The target was a DUF1150 domain-containing protein from Pseudomonadota. Its site was a largely nonpolar surface formed by strands, helices and neighboring loops.

Target sequence: MLNDENTPRFDAEPIVYIRHLGADEVQDLVPANALEGIGRPEDLFIVSSADGQQLAIVEGRDAAFAAARLHDLTPVSVH

Starting nanobody (VHH): QVQLQESGGGLEQAGDSLRLSCAASGLTSSDYTMGWFRQAPGKEREFVAYIYWSDGTTYYTNSVKGRFTISRDNAKNTVYLQMNSLKPEDTAVYYCARGPSALGPGPRIVWLYWGQGTQVTVSS

All structures here were computed rather than measured, so every effect on binding is a prediction.

The starting binder engaged mainly through its CDR3 loop. Its Arg108 and Val110 made backbone hydrogen bonds with target Glu59 and Ile57, while its Pro100, Ile109 and Leu112 rested against the same strand. Binder Leu103 lay between the target's strands and a helix, and framework Trp114 touched target Ala34.

Incorporating Gly106→Tyr into the binder was predicted to reduce affinity. The glycine had no steady target contact, and the mutant could not be placed reliably. A bulky ring may have restricted the loop, but no contacts were available to confirm that.

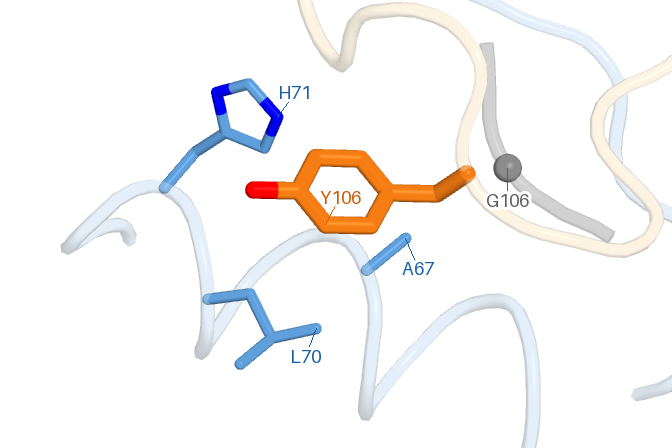
Gly106→Tyr is shown with target Ala67, Leu70 and His71, with the old residue gray, the new orange and the target's blue. Only one of the repeated predictions is pictured each time, with dashes for its possible hydrogen bonds; the text follows the consensus of the predictions, so the two can differ.

Consider Leu103→Glu, which worsened modeled binding. Leucine had lain against target Val47, Ala56, Ala67 and His71, with a backbone hydrogen bond to that histidine. The mutant's pose was uncertain, though burying a carboxylate among mostly nonpolar groups would probably be costly.

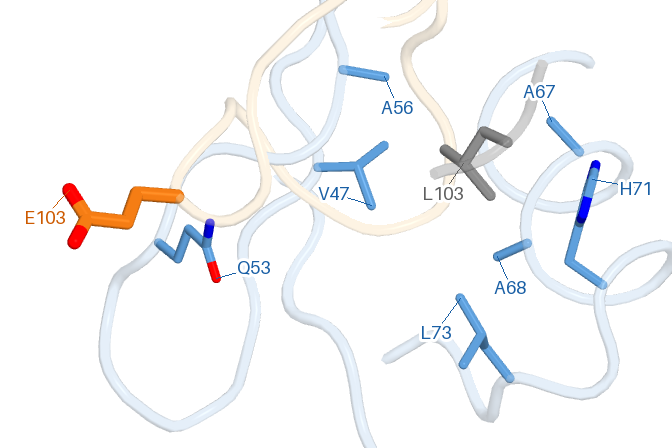
Leu103→Glu is overlaid on the earlier pose, with target Val47, Ala56, Ala67 and His71.

Given Leu103→Arg, the model expected diminished binding. No dependable pose emerged to replace leucine's contacts. Alongside the glutamate result, this suggested that the pocket disfavored charge of either sign.

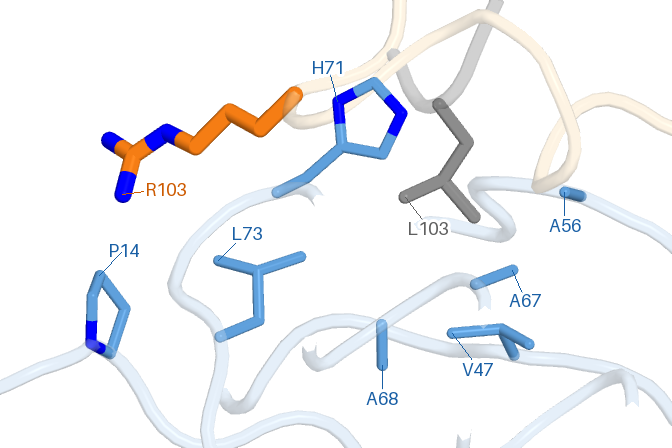
Leu103→Arg is overlaid on the earlier pose, with target Val47, Ala56, His71 and Leu73.

Incorporating Arg108→Gly was predicted to boost affinity, and this mutant became the running best. Arginine had formed a salt bridge with target Glu59 and leaned on Glu59 and Ala63. Glycine kept only the backbone hydrogen bond to Glu59. The side chain was evidently dispensable, and glycine's flexibility may have eased pairing with the strand.

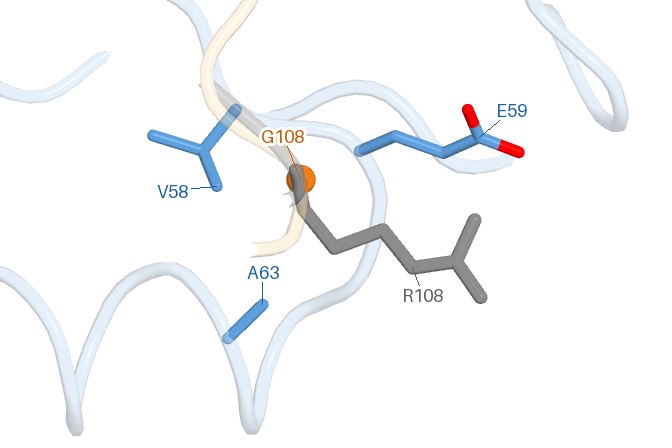
Arg108→Gly is shown with target Val58, Glu59 and Ala63.

Consider Val110→Ile, which weakened computed binding. Isoleucine retained valine's contacts with target Ile38 and Ile57, including the backbone bond, but lost Val58. Binder Ile109 gained target Ala67, while binder Leu103 and Tyr113 lost target Val47 and Pro31, respectively. The extra carbon seemed to unsettle packing along the loop.

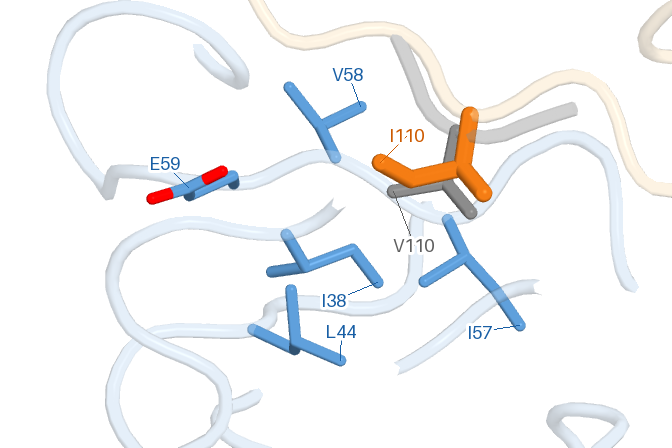
Val110→Ile is shown with target Ile38, Ile57 and Val58.

Given Leu103→Phe, the model expected improved binding, and the substitution was carried forward. The ring kept leucine's contacts with target Val47, Ala56, Ala67 and His71 and also reached Ala68 and Leu73. It probably filled the hydrophobic pocket more completely without burying a polar group.

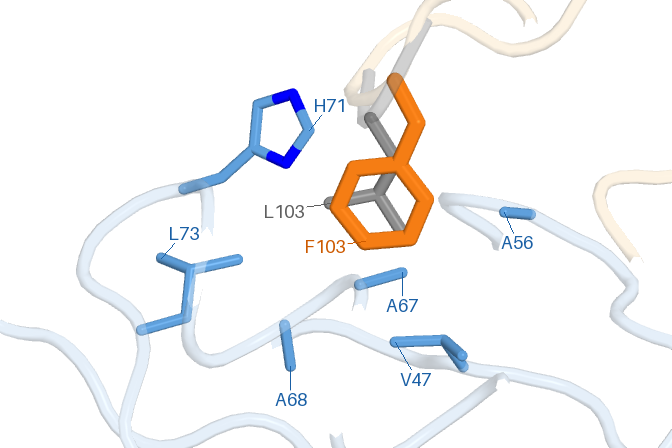
Leu103→Phe is shown with target Val47, Ala56, Ala67, Ala68, His71 and Leu73.

Incorporating Ala102→Ile raised predicted affinity, so it joined Gly108 and Phe103 in the running best. Both alanine and isoleucine touched target Leu55. With no new partner, the gain may have come from covering more of that leucine's nonpolar surface.

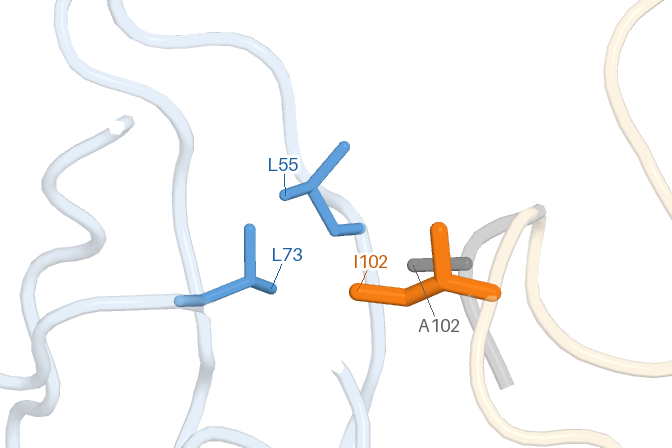
Ala102→Ile is shown with target Leu55 and Leu73.

Consider Gly106→Tyr on this newer background, where it again worsened modeled binding. Unlike glycine, tyrosine reached target Leu70, but binder Ser101 lost its hydrogen bonds to the backbone of target Leu55. The added helix contact apparently did not repay the disruption at the strand.

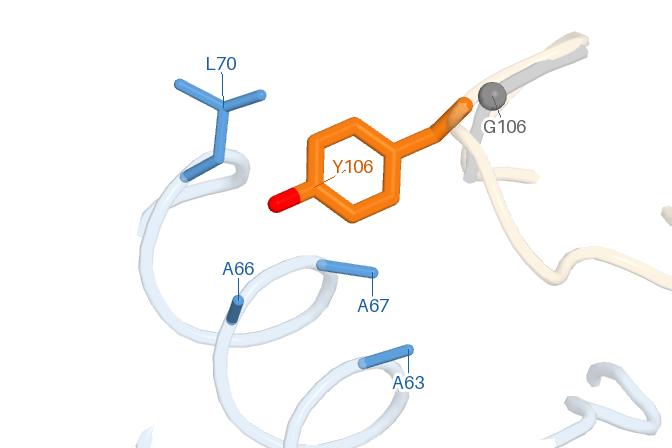
Gly106→Tyr is shown with target Ala63, Ala66, Ala67 and Leu70.

Given Ser101→Asp, the expected binding was diminished. Serine had bonded to the backbone of target Leu55 through both its own backbone and its hydroxyl. Aspartate kept only the backbone pairing, consistent with a carboxylate being unable to donate a hydrogen bond as a hydroxyl can.

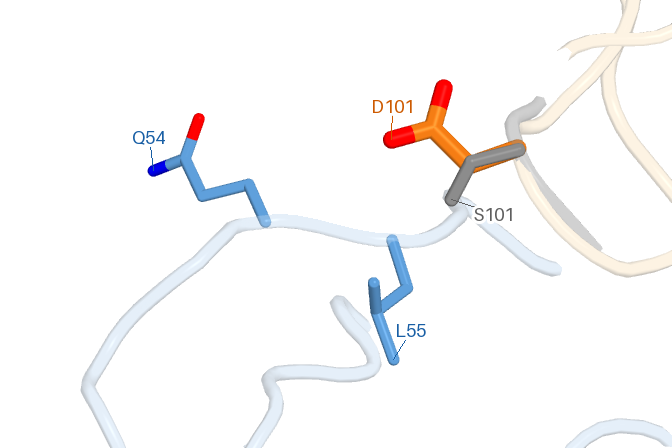
Ser101→Asp is shown with target Gln54 and Leu55.

Incorporating Pro100→Lys was predicted to reduce affinity sharply. Proline had rested on target Ala56, whereas lysine lay against Gln54. Binder Ser101 picked up the Ala56 contact but lost its bonds to target Leu55, whose backbone paired with binder Ile102 instead. Proline's rigid ring may have held this stretch in register.

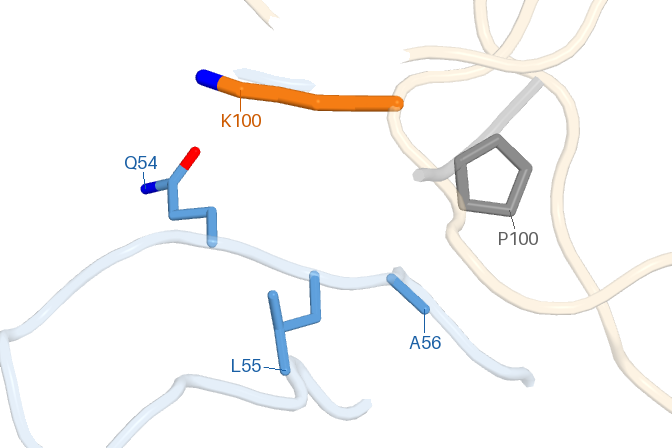
Pro100→Lys is shown with target Gln54, Leu55 and Ala56.

Consider Phe103→Glu, which made computed binding far worse. Of the ring's partners, glutamate kept only target His71, adding a backbone hydrogen bond to it. Binder Ile102 gained target Ala56 and His71, and binder Ser101 traded its hydroxyl bond to target Leu55 for simple packing. These adjustments apparently could not offset the loss of the pocket's hydrophobic filling.

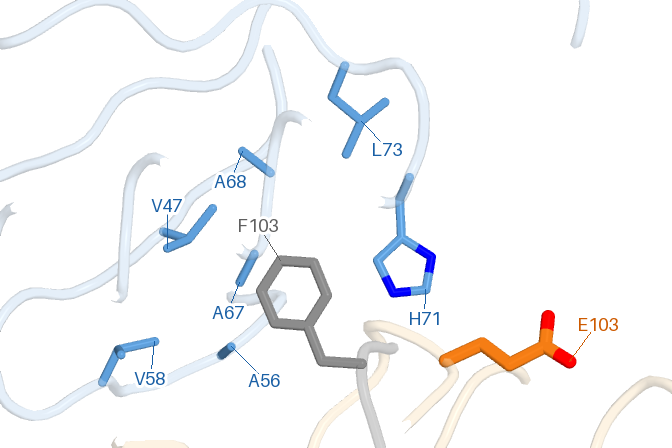
Phe103→Glu is shown with target Val47, Ala56, His71 and Leu73.

Given Ile109→Leu, the model expected greatly diminished binding. Either isomer touched target Val58, so the local contacts did not explain the drop. Farther along, target Leu55 lost the hydroxyl bond from binder Ser101 and its packing with binder Ile102, whose backbone now bonded to target His71. Moving the side chain's branch point may have reshaped the loop.

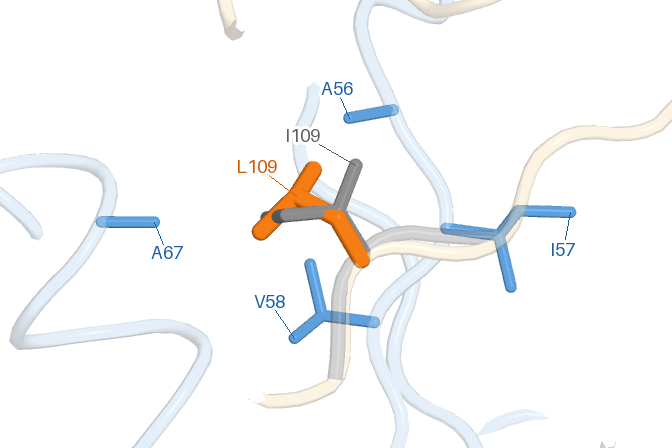
Ile109→Leu is shown with target Ala56, Ile57, Val58 and Ala67.

Incorporating Tyr113→Phe left predicted affinity about the same, and the running best kept tyrosine. Both rings lay against target Pro31, suggesting that the hydroxyl contributed little.

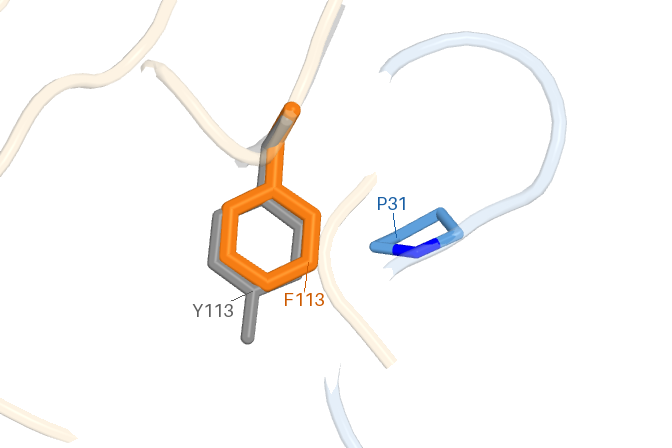
Tyr113→Phe is shown with target Pro31.

Consider Val110→Tyr, which severely weakened modeled binding. Tyrosine kept target Ile38 and Ile57, including the backbone bond, but lost Val58, and the pose shifted. Binder Ser101 and Ile102 let go of target Leu55, which met binder Pro100 instead, while Ile102 moved against target His71 and Leu73. As with isoleucine, the position seemed to have little room beyond valine.

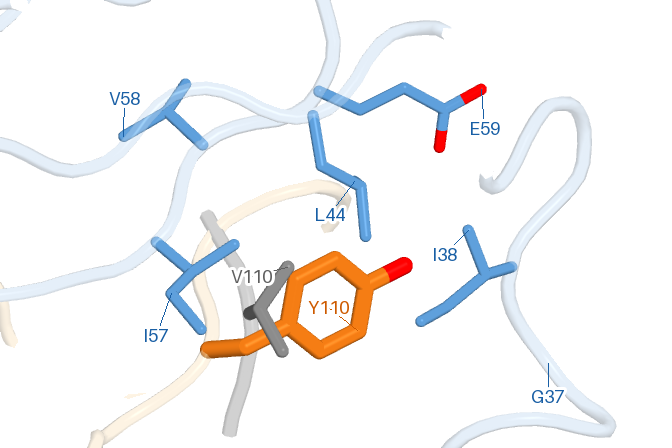
Val110→Tyr is shown with target Ile38, Leu44, Ile57 and Val58.

Given Leu112→Ser, binding was expected to decline. Leucine had nestled against target Val30, Pro31 and Ile57, whereas serine only grazed Pro31, Asn33 and Ala34. The short polar side chain probably left that hydrophobic patch uncovered.

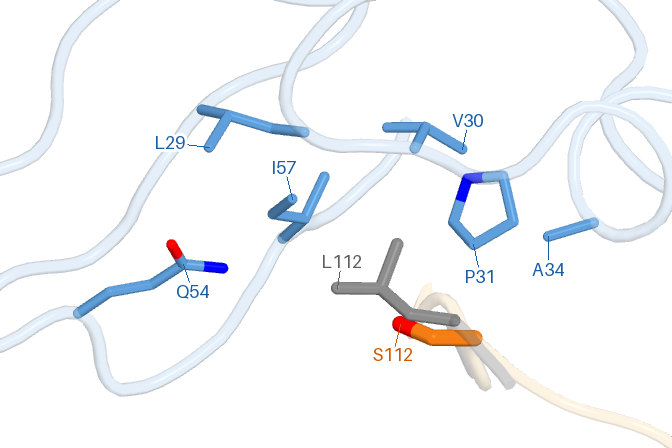
Leu112→Ser is shown with target Val30, Pro31, Ala34 and Ile57.

Incorporating Phe103→Tyr lowered predicted affinity. Tyrosine gained a hydrogen bond to the backbone of target Ala68 and stayed against Ala56, Ala67, Ala68 and His71, but lost Val47 and Leu73. Satisfying the hydroxyl may have drawn the ring away from those nonpolar side chains.

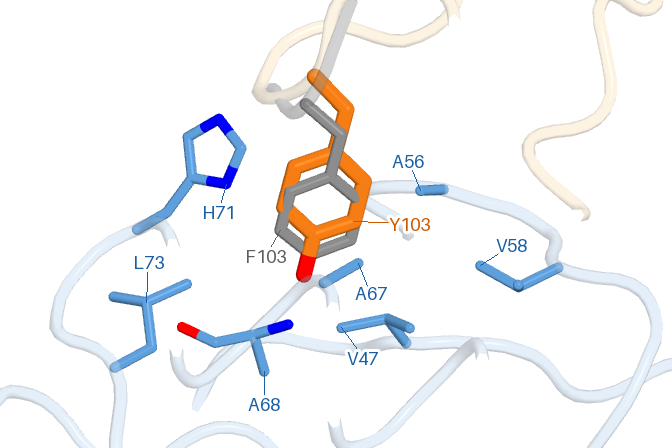
Phe103→Tyr is shown with target Val47, Ala68, His71 and Leu73.

Consider Ile109→Val, which improved computed binding and was kept. Isoleucine had sat against target Val58, while valine only brushed Ile57 and Val58, and binder Val110 also lost its Val58 contact. The contacts therefore did not explain the gain. Valine shares isoleucine's strand-favoring β-branch, which leucine lacks, and may have preserved the backbone shape with less crowding.

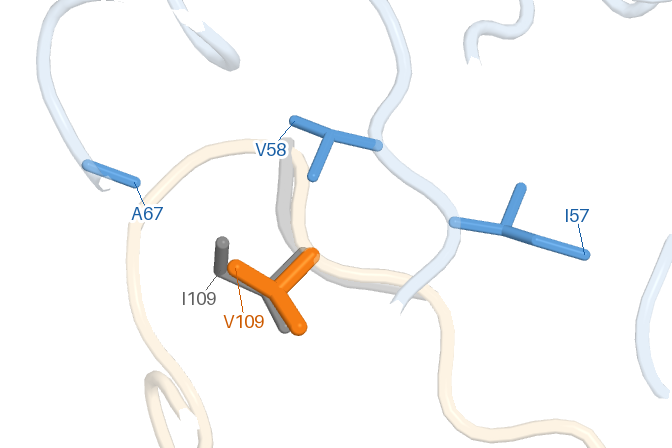
Ile109→Val is shown with target Ile57, Val58 and Ala67.

The best design overall combined Ala102→Ile, Leu103→Phe, Arg108→Gly and Ile109→Val. It was predicted to bind far better than the starting nanobody, and its interface was modeled with confidence.

Final sequence: QVQLQESGGGLEQAGDSLRLSCAASGLTSSDYTMGWFRQAPGKEREFVAYIYWSDGTTYYTNSVKGRFTISRDNAKNTVYLQMNSLKPEDTAVYYCARGPSIFGPGPGVVWLYWGQGTQVTVSS

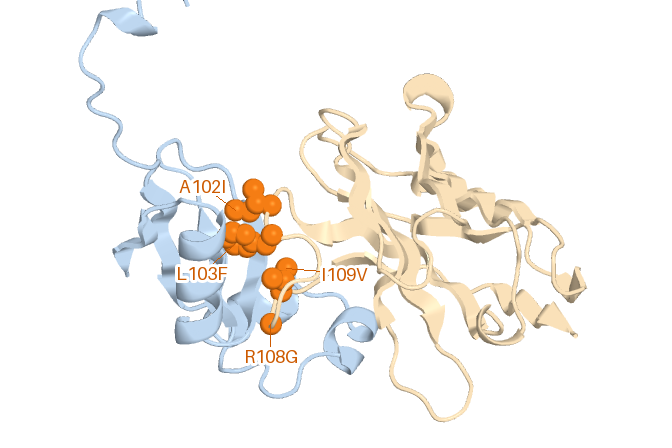
The final complex is shown with the target pale blue, the binder pale orange and the side chains that differ from the start as orange spheres.

The predictions favored a binder that paired its backbone with target Leu55, Ile57 and Glu59, through binder positions 101, 110 and 108, and surrounded that pairing with well-fitted nonpolar side chains. Phenylalanine at binder position 103 best suited the pocket lined by target Val47, Ala56, Val58, Ala67, Ala68, His71 and Leu73. Elsewhere in the binder, they favored rigid proline at 100, serine's hydroxyl at 101, isoleucine at 102, glycine at 106 and 108, compact β-branched valine at 109 and 110, and leucine at 112. Either aromatic ring tested served at 113, and Trp114 was never varied.

The predictions disfavored charge or a hydroxyl at binder position 103, lysine at 100, aspartate at 101, tyrosine at 106, leucine at 109, added bulk at 110 and a small polar residue at 112. Several disfavored substitutions also disturbed the bonds between binder Ser101 and target Leu55 from a distance, which made that pairing worth checking after any change to the loop.